# Shaping a nanobody for a DUF4180 domain protein

This site on the DUF4180 domain-containing protein from Mycetocola poses a problem of mixed chemistry. Its helices and loops present aromatic and aliphatic side chains among charged residues and backbone groups, so a binder has to cover oily surface without leaving polar atoms buried and unpaired.

All structures and outcomes here are computed predictions, with no experiment behind them.

Target sequence: MRLEEIAEHRVMVLPEIGEYVTTPDGMAELIGSLWGQSVTLVAIPRERLDPEFFRLASGVAGEFLQKLVNYRTPVAIIGDITAEVSASAPLHDFVWESNRGTQVWFEPSLDALRERLRA

Starting nanobody: QVQLVESGGGLVQAGGSLRLSCAASGFTIRDNDMAWFRRAPGKEREFVAAIDAIYGDTFYTDSVKGRFTISRDHAKNTVSLQMNSLRPEDTAVYYCATRNRYTRKDYWGQGTRVTVSA

Each variant makes substitutions in the parent, the best nanobody so far. Residues are numbered sequentially along each chain, not by an antibody scheme.

## Variant 1

Q: Does F59->G make this a better or a worse binder?

A: A far worse one, by prediction. In the parent, F59 of CDR2 lies against target M27, I31, K67 and Y71. With glycine, the nanobody cannot be placed reliably, probably because removing the ring leaves a largely hydrophobic patch uncovered.

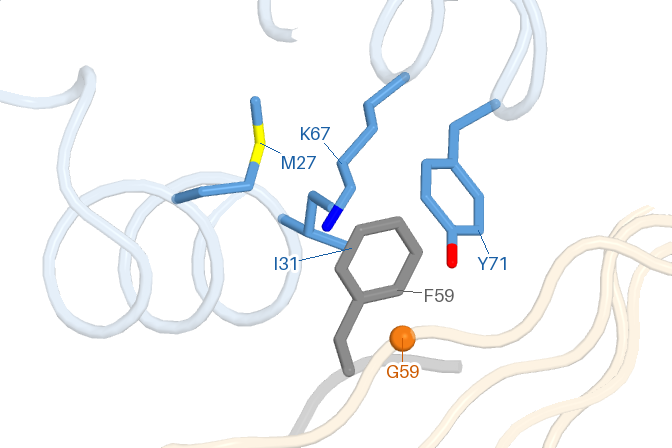
F59->G near target M27, I31, K67 and Y71, with the old side chain gray, the new orange and target residues blue. Only one of the repeated predictions is pictured each time, with dashes for its possible hydrogen bonds; some don't hold up in repeat predictions, and the text doesn't count them.

## Variant 2

Q: What happens to binding in the A97->I variant?

A: It likely goes down. The small A97 of CDR3 touches target W35, and the isoleucine variant yields no dependable bound structure. There may be too little room beside the tryptophan for a branched side chain.

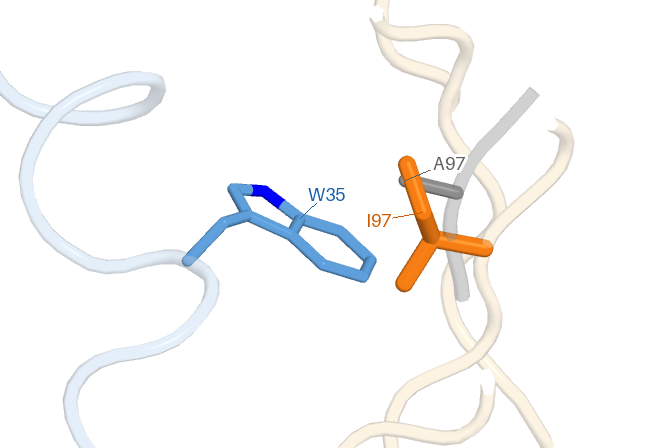
A97->I beside target W35.

## Variant 3

Q: Is A50->W/Y55->E/F59->E a downgrade from the parent?

A: Yes, a predicted downgrade. In the parent's CDR2, A50 grazes target I31 and Y71, Y55 rests on target N70, and F59 covers the patch around target M27 and I31. The variant's placement is uncertain. Crowding at 50 or a charge on oily surface at 59 could be responsible, but the three effects cannot be separated.

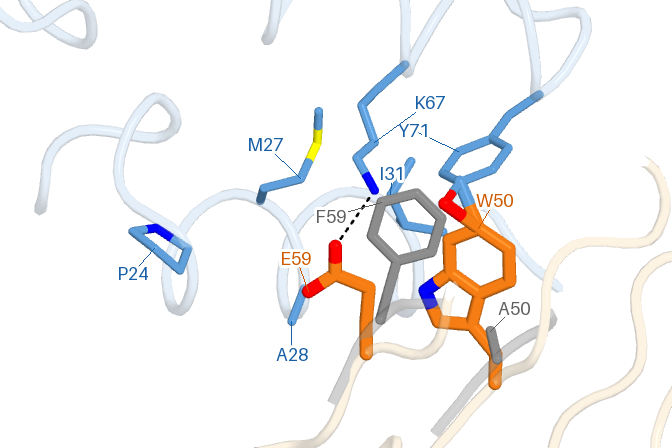
F59->E and A50->W near target M27, I31, K67 and Y71.

## Variant 4

Q: Would D106->W give a better or a worse binder?

A: A worse one, as modelled. D106 in CDR3 touches target W35 and G36 and hydrogen-bonds to the G36 backbone. No convincing complex emerges with tryptophan, whose bulky ring presumably cannot stand in for the carboxylate.

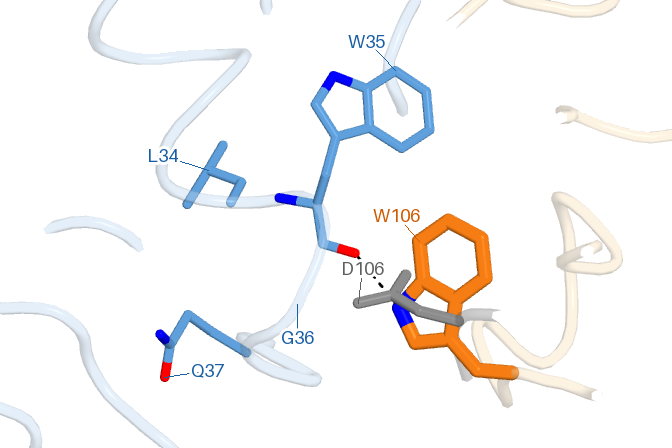
D106->W beside target L34, W35, G36 and Q37.

## Variant 5

Q: How does binding respond to D106->E?

A: It likely rises sharply. Glutamate keeps the contact with target W35 and the hydrogen bond to the G36 backbone. Elsewhere, binder R99 gains packing against target Y71 and binder R101 gains a backbone hydrogen bond to target R72, while binder F59 leaves target K67. The extra methylene may preserve the polar anchor while letting CDR3 settle more comfortably. This variant becomes the parent.

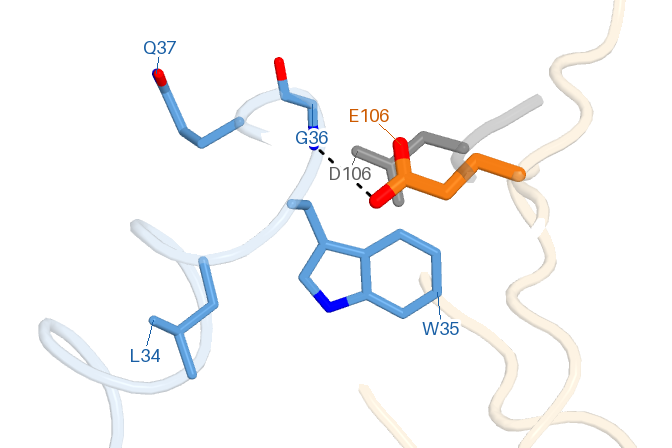
D106->E beside target L34, W35, G36 and Q37.

## Variant 6

Q: Should R99->L count as a downgrade?

A: Yes, it is predicted to be one. R99 in CDR3 lies against target W35 and Y71, whereas leucine reaches only W35. Aromatic rings interact well with cations, so a long, positively charged side chain may suit this spot better than a plain hydrocarbon.

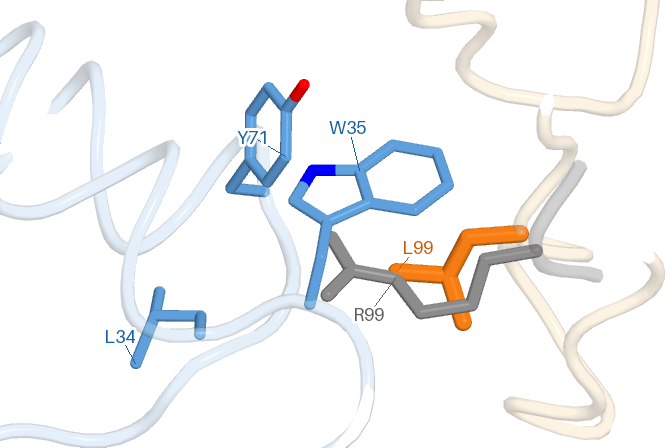
R99->L near target L34, W35 and Y71.

## Variant 7

Q: Is the binder better or worse with M34->G/R101->I/R104->M?

A: Better, according to the prediction. In CDR3, I101 still touches target R72, giving up the arginine's hydrogen bonds to target N70 and R72 but also removing a positive charge close to R72. M104 loses a hydrogen bond to the R72 backbone and holds no lasting contact. Position 34 in CDR1 only brushes target W35 either way.

Reduced charge repulsion may outweigh the lost bonds, though no single substitution can be credited. All three are carried forward.

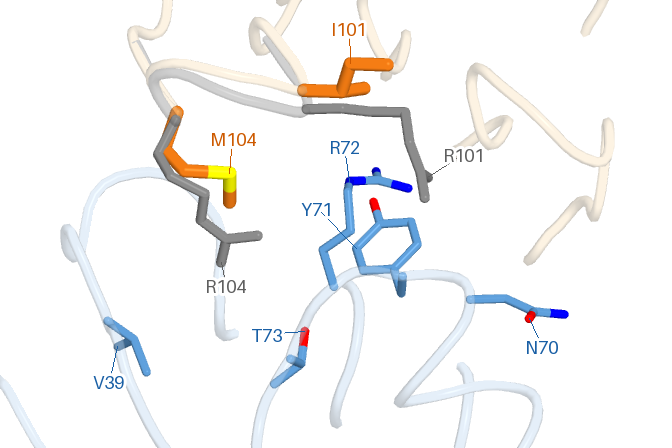
R101->I and R104->M near target N70, Y71, R72 and T73.

## Variant 8

Q: What does G34->S do to binding?

A: It likely stays put. Both glycine and serine at this CDR1 position only skim target W35, so the added hydroxyl seems to have little to offer. The parent keeps glycine.

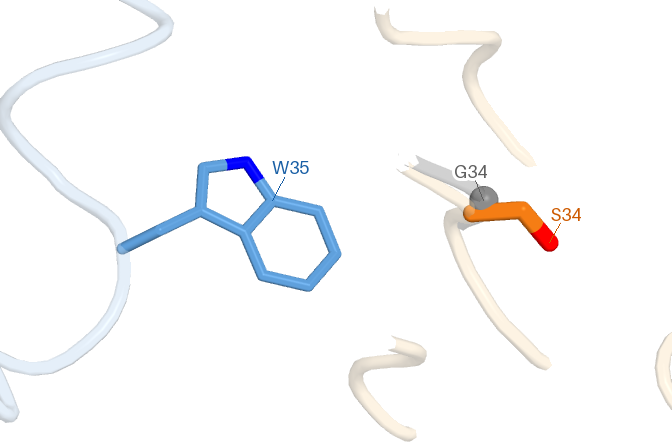
G34->S near target W35.

## Variant 9

Q: Is Y102->D a step down from the parent?

A: No, it is predicted to be a lateral move. Neither residue at this CDR3 position stays in touch with the target, which probably explains why trading a ring for a charge matters so little. Tyrosine stays.

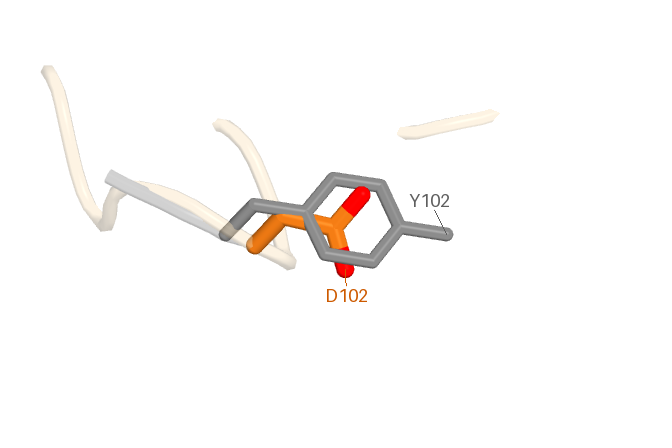
Y102->D, with no target residue close enough to draw.

## Variant 10

Q: Does Y55->D make the binder better or worse?

A: Neither; predicted binding stays comparable. Aspartate replaces the CDR2 tyrosine's packing against target N70 with a hydrogen bond, plausibly an even trade beside a polar amide. Binder F59 and M104 also pick up target K67 and R72, respectively, without a net benefit. The parent is unchanged.

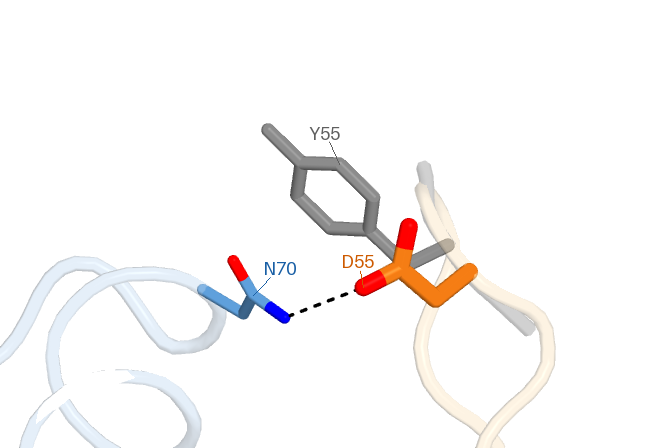
Y55->D beside target N70.

## Variant 11

Q: What happens to binding with R99->K?

A: It likely holds steady. Lysine keeps the contact with target W35, loses the one with Y71, and no longer puts its charge close to target R72. Touching Y71 from here therefore appears dispensable, at least with a long, cationic side chain. The parent retains arginine.

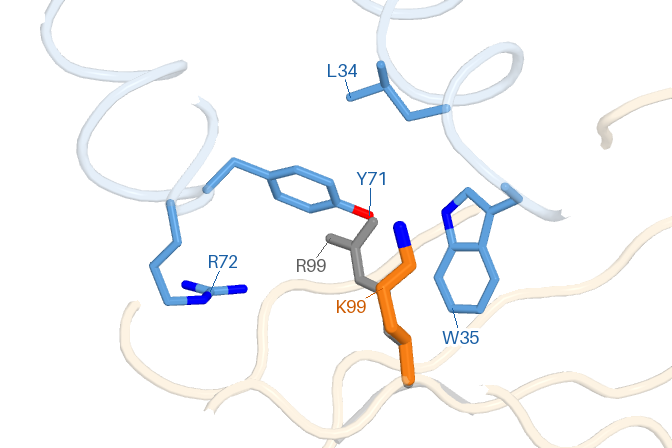
R99->K near target L34, W35, Y71 and R72.

## Variant 12

Q: Would R99->I be a downgrade?

A: Yes, as computed. Isoleucine touches target W35 but not Y71, and the binder's framework W108 loses its own contact with W35. With leucine also unfavorable and lysine tolerated, position 99 seems to need length, positive charge or both.

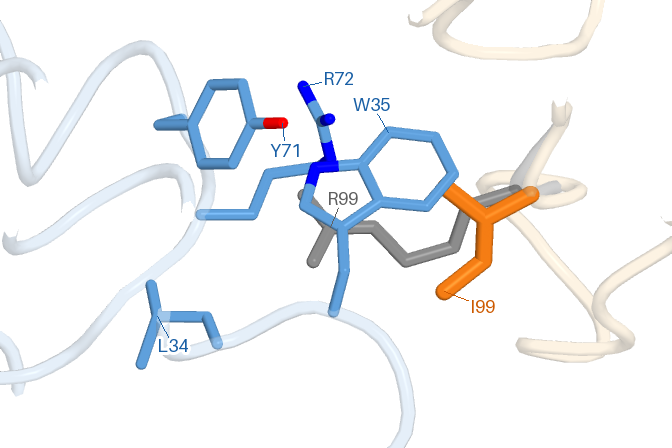
R99->I near target L34, W35, Y71 and R72.

## Variant 13

Q: Does D33->N/D57->N/R99->K yield a better or a worse binder?

A: A worse one is predicted. In CDR1, N33 keeps target W35 but exchanges a salt bridge to target R72 for packing against Y71 and a hydrogen bond to its backbone. Binder K99 touches W35 and bonds to the target L34 backbone, while CDR2 position 57 hardly reaches target N70 in either form.

Since R99->K alone is neutral, suspicion falls on removing the two negative charges near a basic part of the target, or on the combination.

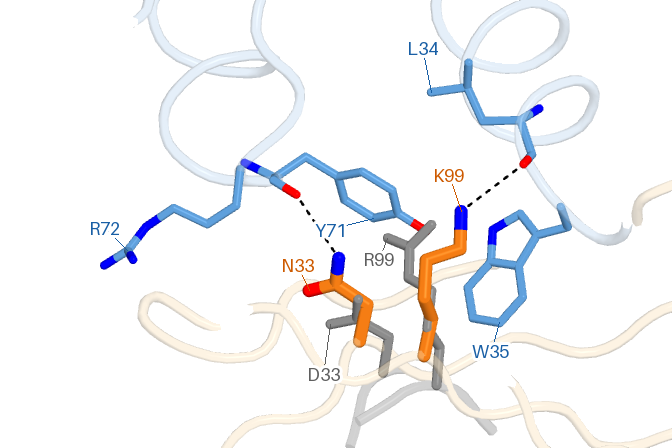
R99->K and D33->N near target L34, W35, Y71 and R72.

## Variant 14

Q: How does binding fare with F59->S?

A: It likely drops. Serine keeps target A28 and hydrogen-bonds to K67, but gives up M27, I31 and Y71. Binder D57 and T58 make new contacts around target K67 and Y71, while binder R99 loses Y71. The gains apparently cannot replace the ring's hydrophobic coverage, in line with the glycine result.

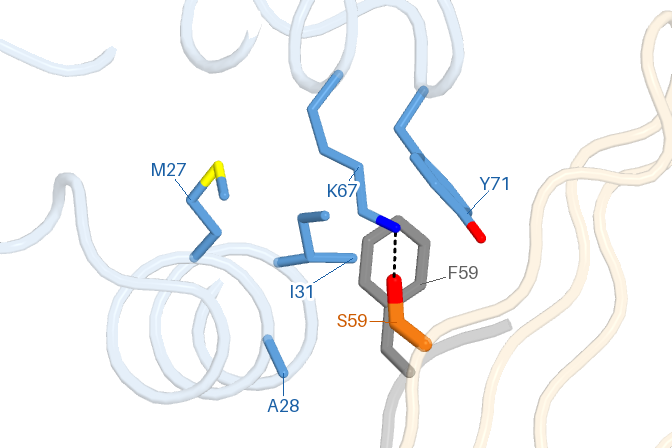
F59->S near target M27, A28, I31, K67 and Y71.

## Variant 15

Q: Is R30->I a downgrade from the parent?

A: No, the prediction is essentially a sideways step. Neither side chain at this CDR1 position engages the target consistently, so its charge seems unimportant to the interface. Arginine remains.

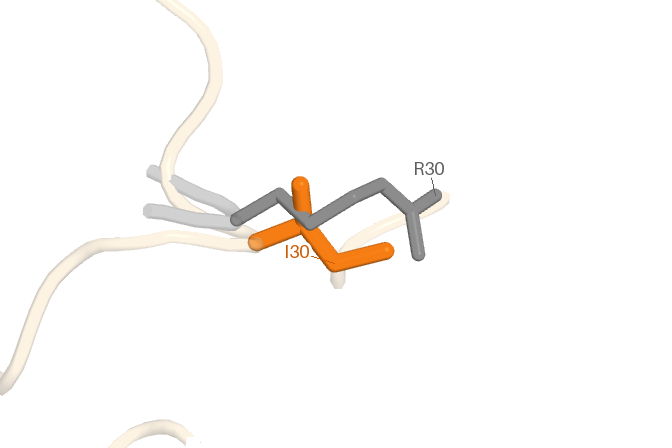
R30->I, with no target residue near enough to show.

## Variant 16

Q: Does E106->L leave the binder better or worse?

A: Far worse, by prediction. Leucine touches target W35 and G36 but loses glutamate's hydrogen bond to the G36 backbone, and binder W108 comes away from W35. Together with the tryptophan result, this suggests that the target loop needs a hydrogen-bond acceptor here more than added hydrophobic surface.

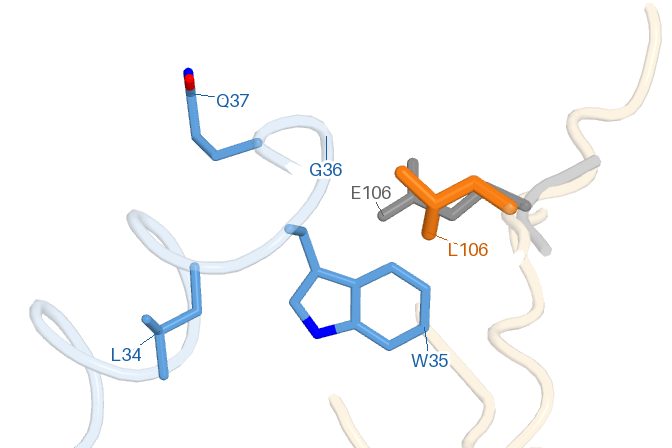
E106->L beside target L34, W35, G36 and Q37.

## Variant 17

Q: What becomes of binding with Y55->Q?

A: It likely stays level. Glutamine only grazes target N70, but neighboring binder I54 now packs there. Binder M104 takes over from I101 against target R72, and binder F59 gains target K67. These shifts may offset the missing ring, and the substitution is not kept.

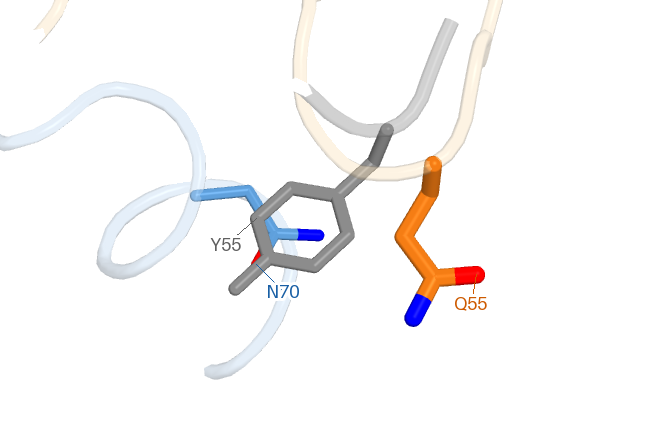
Y55->Q beside target N70.

## Variant 18

Q: Should Y55->F be considered a downgrade?

A: No, it is modelled as an even exchange. Phenylalanine rests on target N70 as tyrosine does, suggesting that the hydroxyl contributes little. The parent keeps Y55.

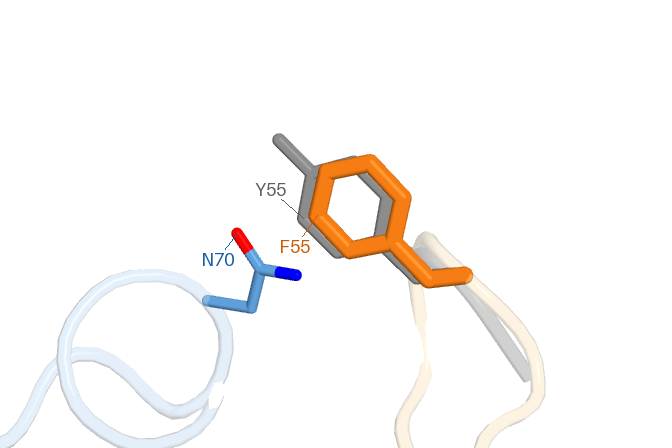
Y55->F beside target N70.

## Variant 19

Q: Does D33->W make a better or a worse binder?

A: A better one, as predicted. The CDR1 aspartate touches target W35 and forms a salt bridge with R72. Tryptophan gives up that bridge, but spans target I31, W35, N70 and Y71 and hydrogen-bonds to the N70 backbone. Binder D52 and F59 lose target Y71, while F59 gains target K67 and binder M104 gains target R72.

The indole probably suits this mixed surface because it offers both a broad nonpolar face and a hydrogen-bond donor. The substitution is kept.

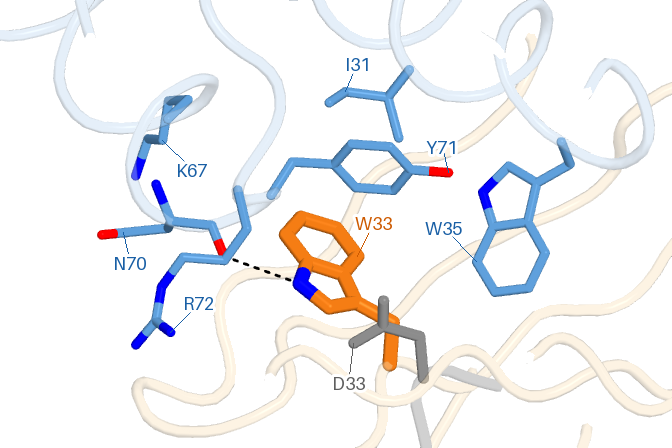
D33->W among target I31, W35, K67, N70, Y71 and R72.

## What this target wants

The best design is variant 19, which carries D33->W/M34->G/R101->I/R104->M/D106->E. It has a confidently modelled interface and is predicted to bind far better than the starting nanobody.

Final sequence: QVQLVESGGGLVQAGGSLRLSCAASGFTIRDNWGAWFRRAPGKEREFVAAIDAIYGDTFYTDSVKGRFTISRDHAKNTVSLQMNSLRPEDTAVYYCATRNIYTMKEYWGQGTRVTVSA

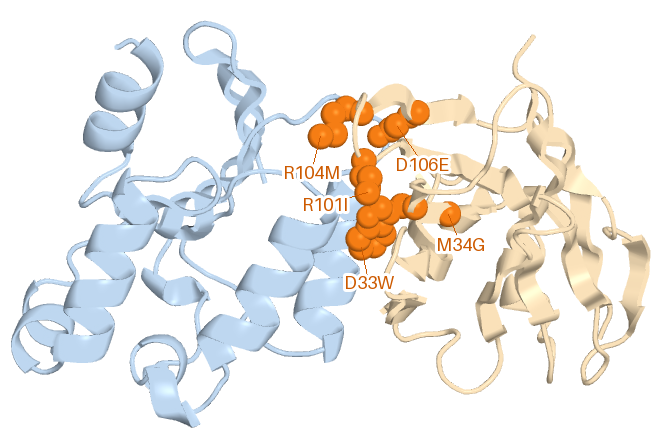
The final complex, with the target pale blue, the binder pale orange and side chains that differ from the start as orange spheres.

The predictions favor a binder that surrounds target W35, here with W33, A35, F37, A97, R99, E106 and W108. Binder position 106 does best with glutamate reaching the target G36 backbone, 99 with arginine or lysine, and 97 with a small side chain. Aromatic rings at binder positions 33 and 59 cover the hydrophobic surface around target I31. Uncharged residues at 101 and 104 appear to suit the neighborhood of target R72, although they are tested only together with M34->G. Binder positions 30, 55 and 102 tolerate the substitutions tried singly, and 34 takes glycine or serine.

The predictions argue against removing the ring at 59, putting branched bulk at 97, using an aliphatic residue at 99, or trading the carboxylate at 106 for a hydrophobic side chain.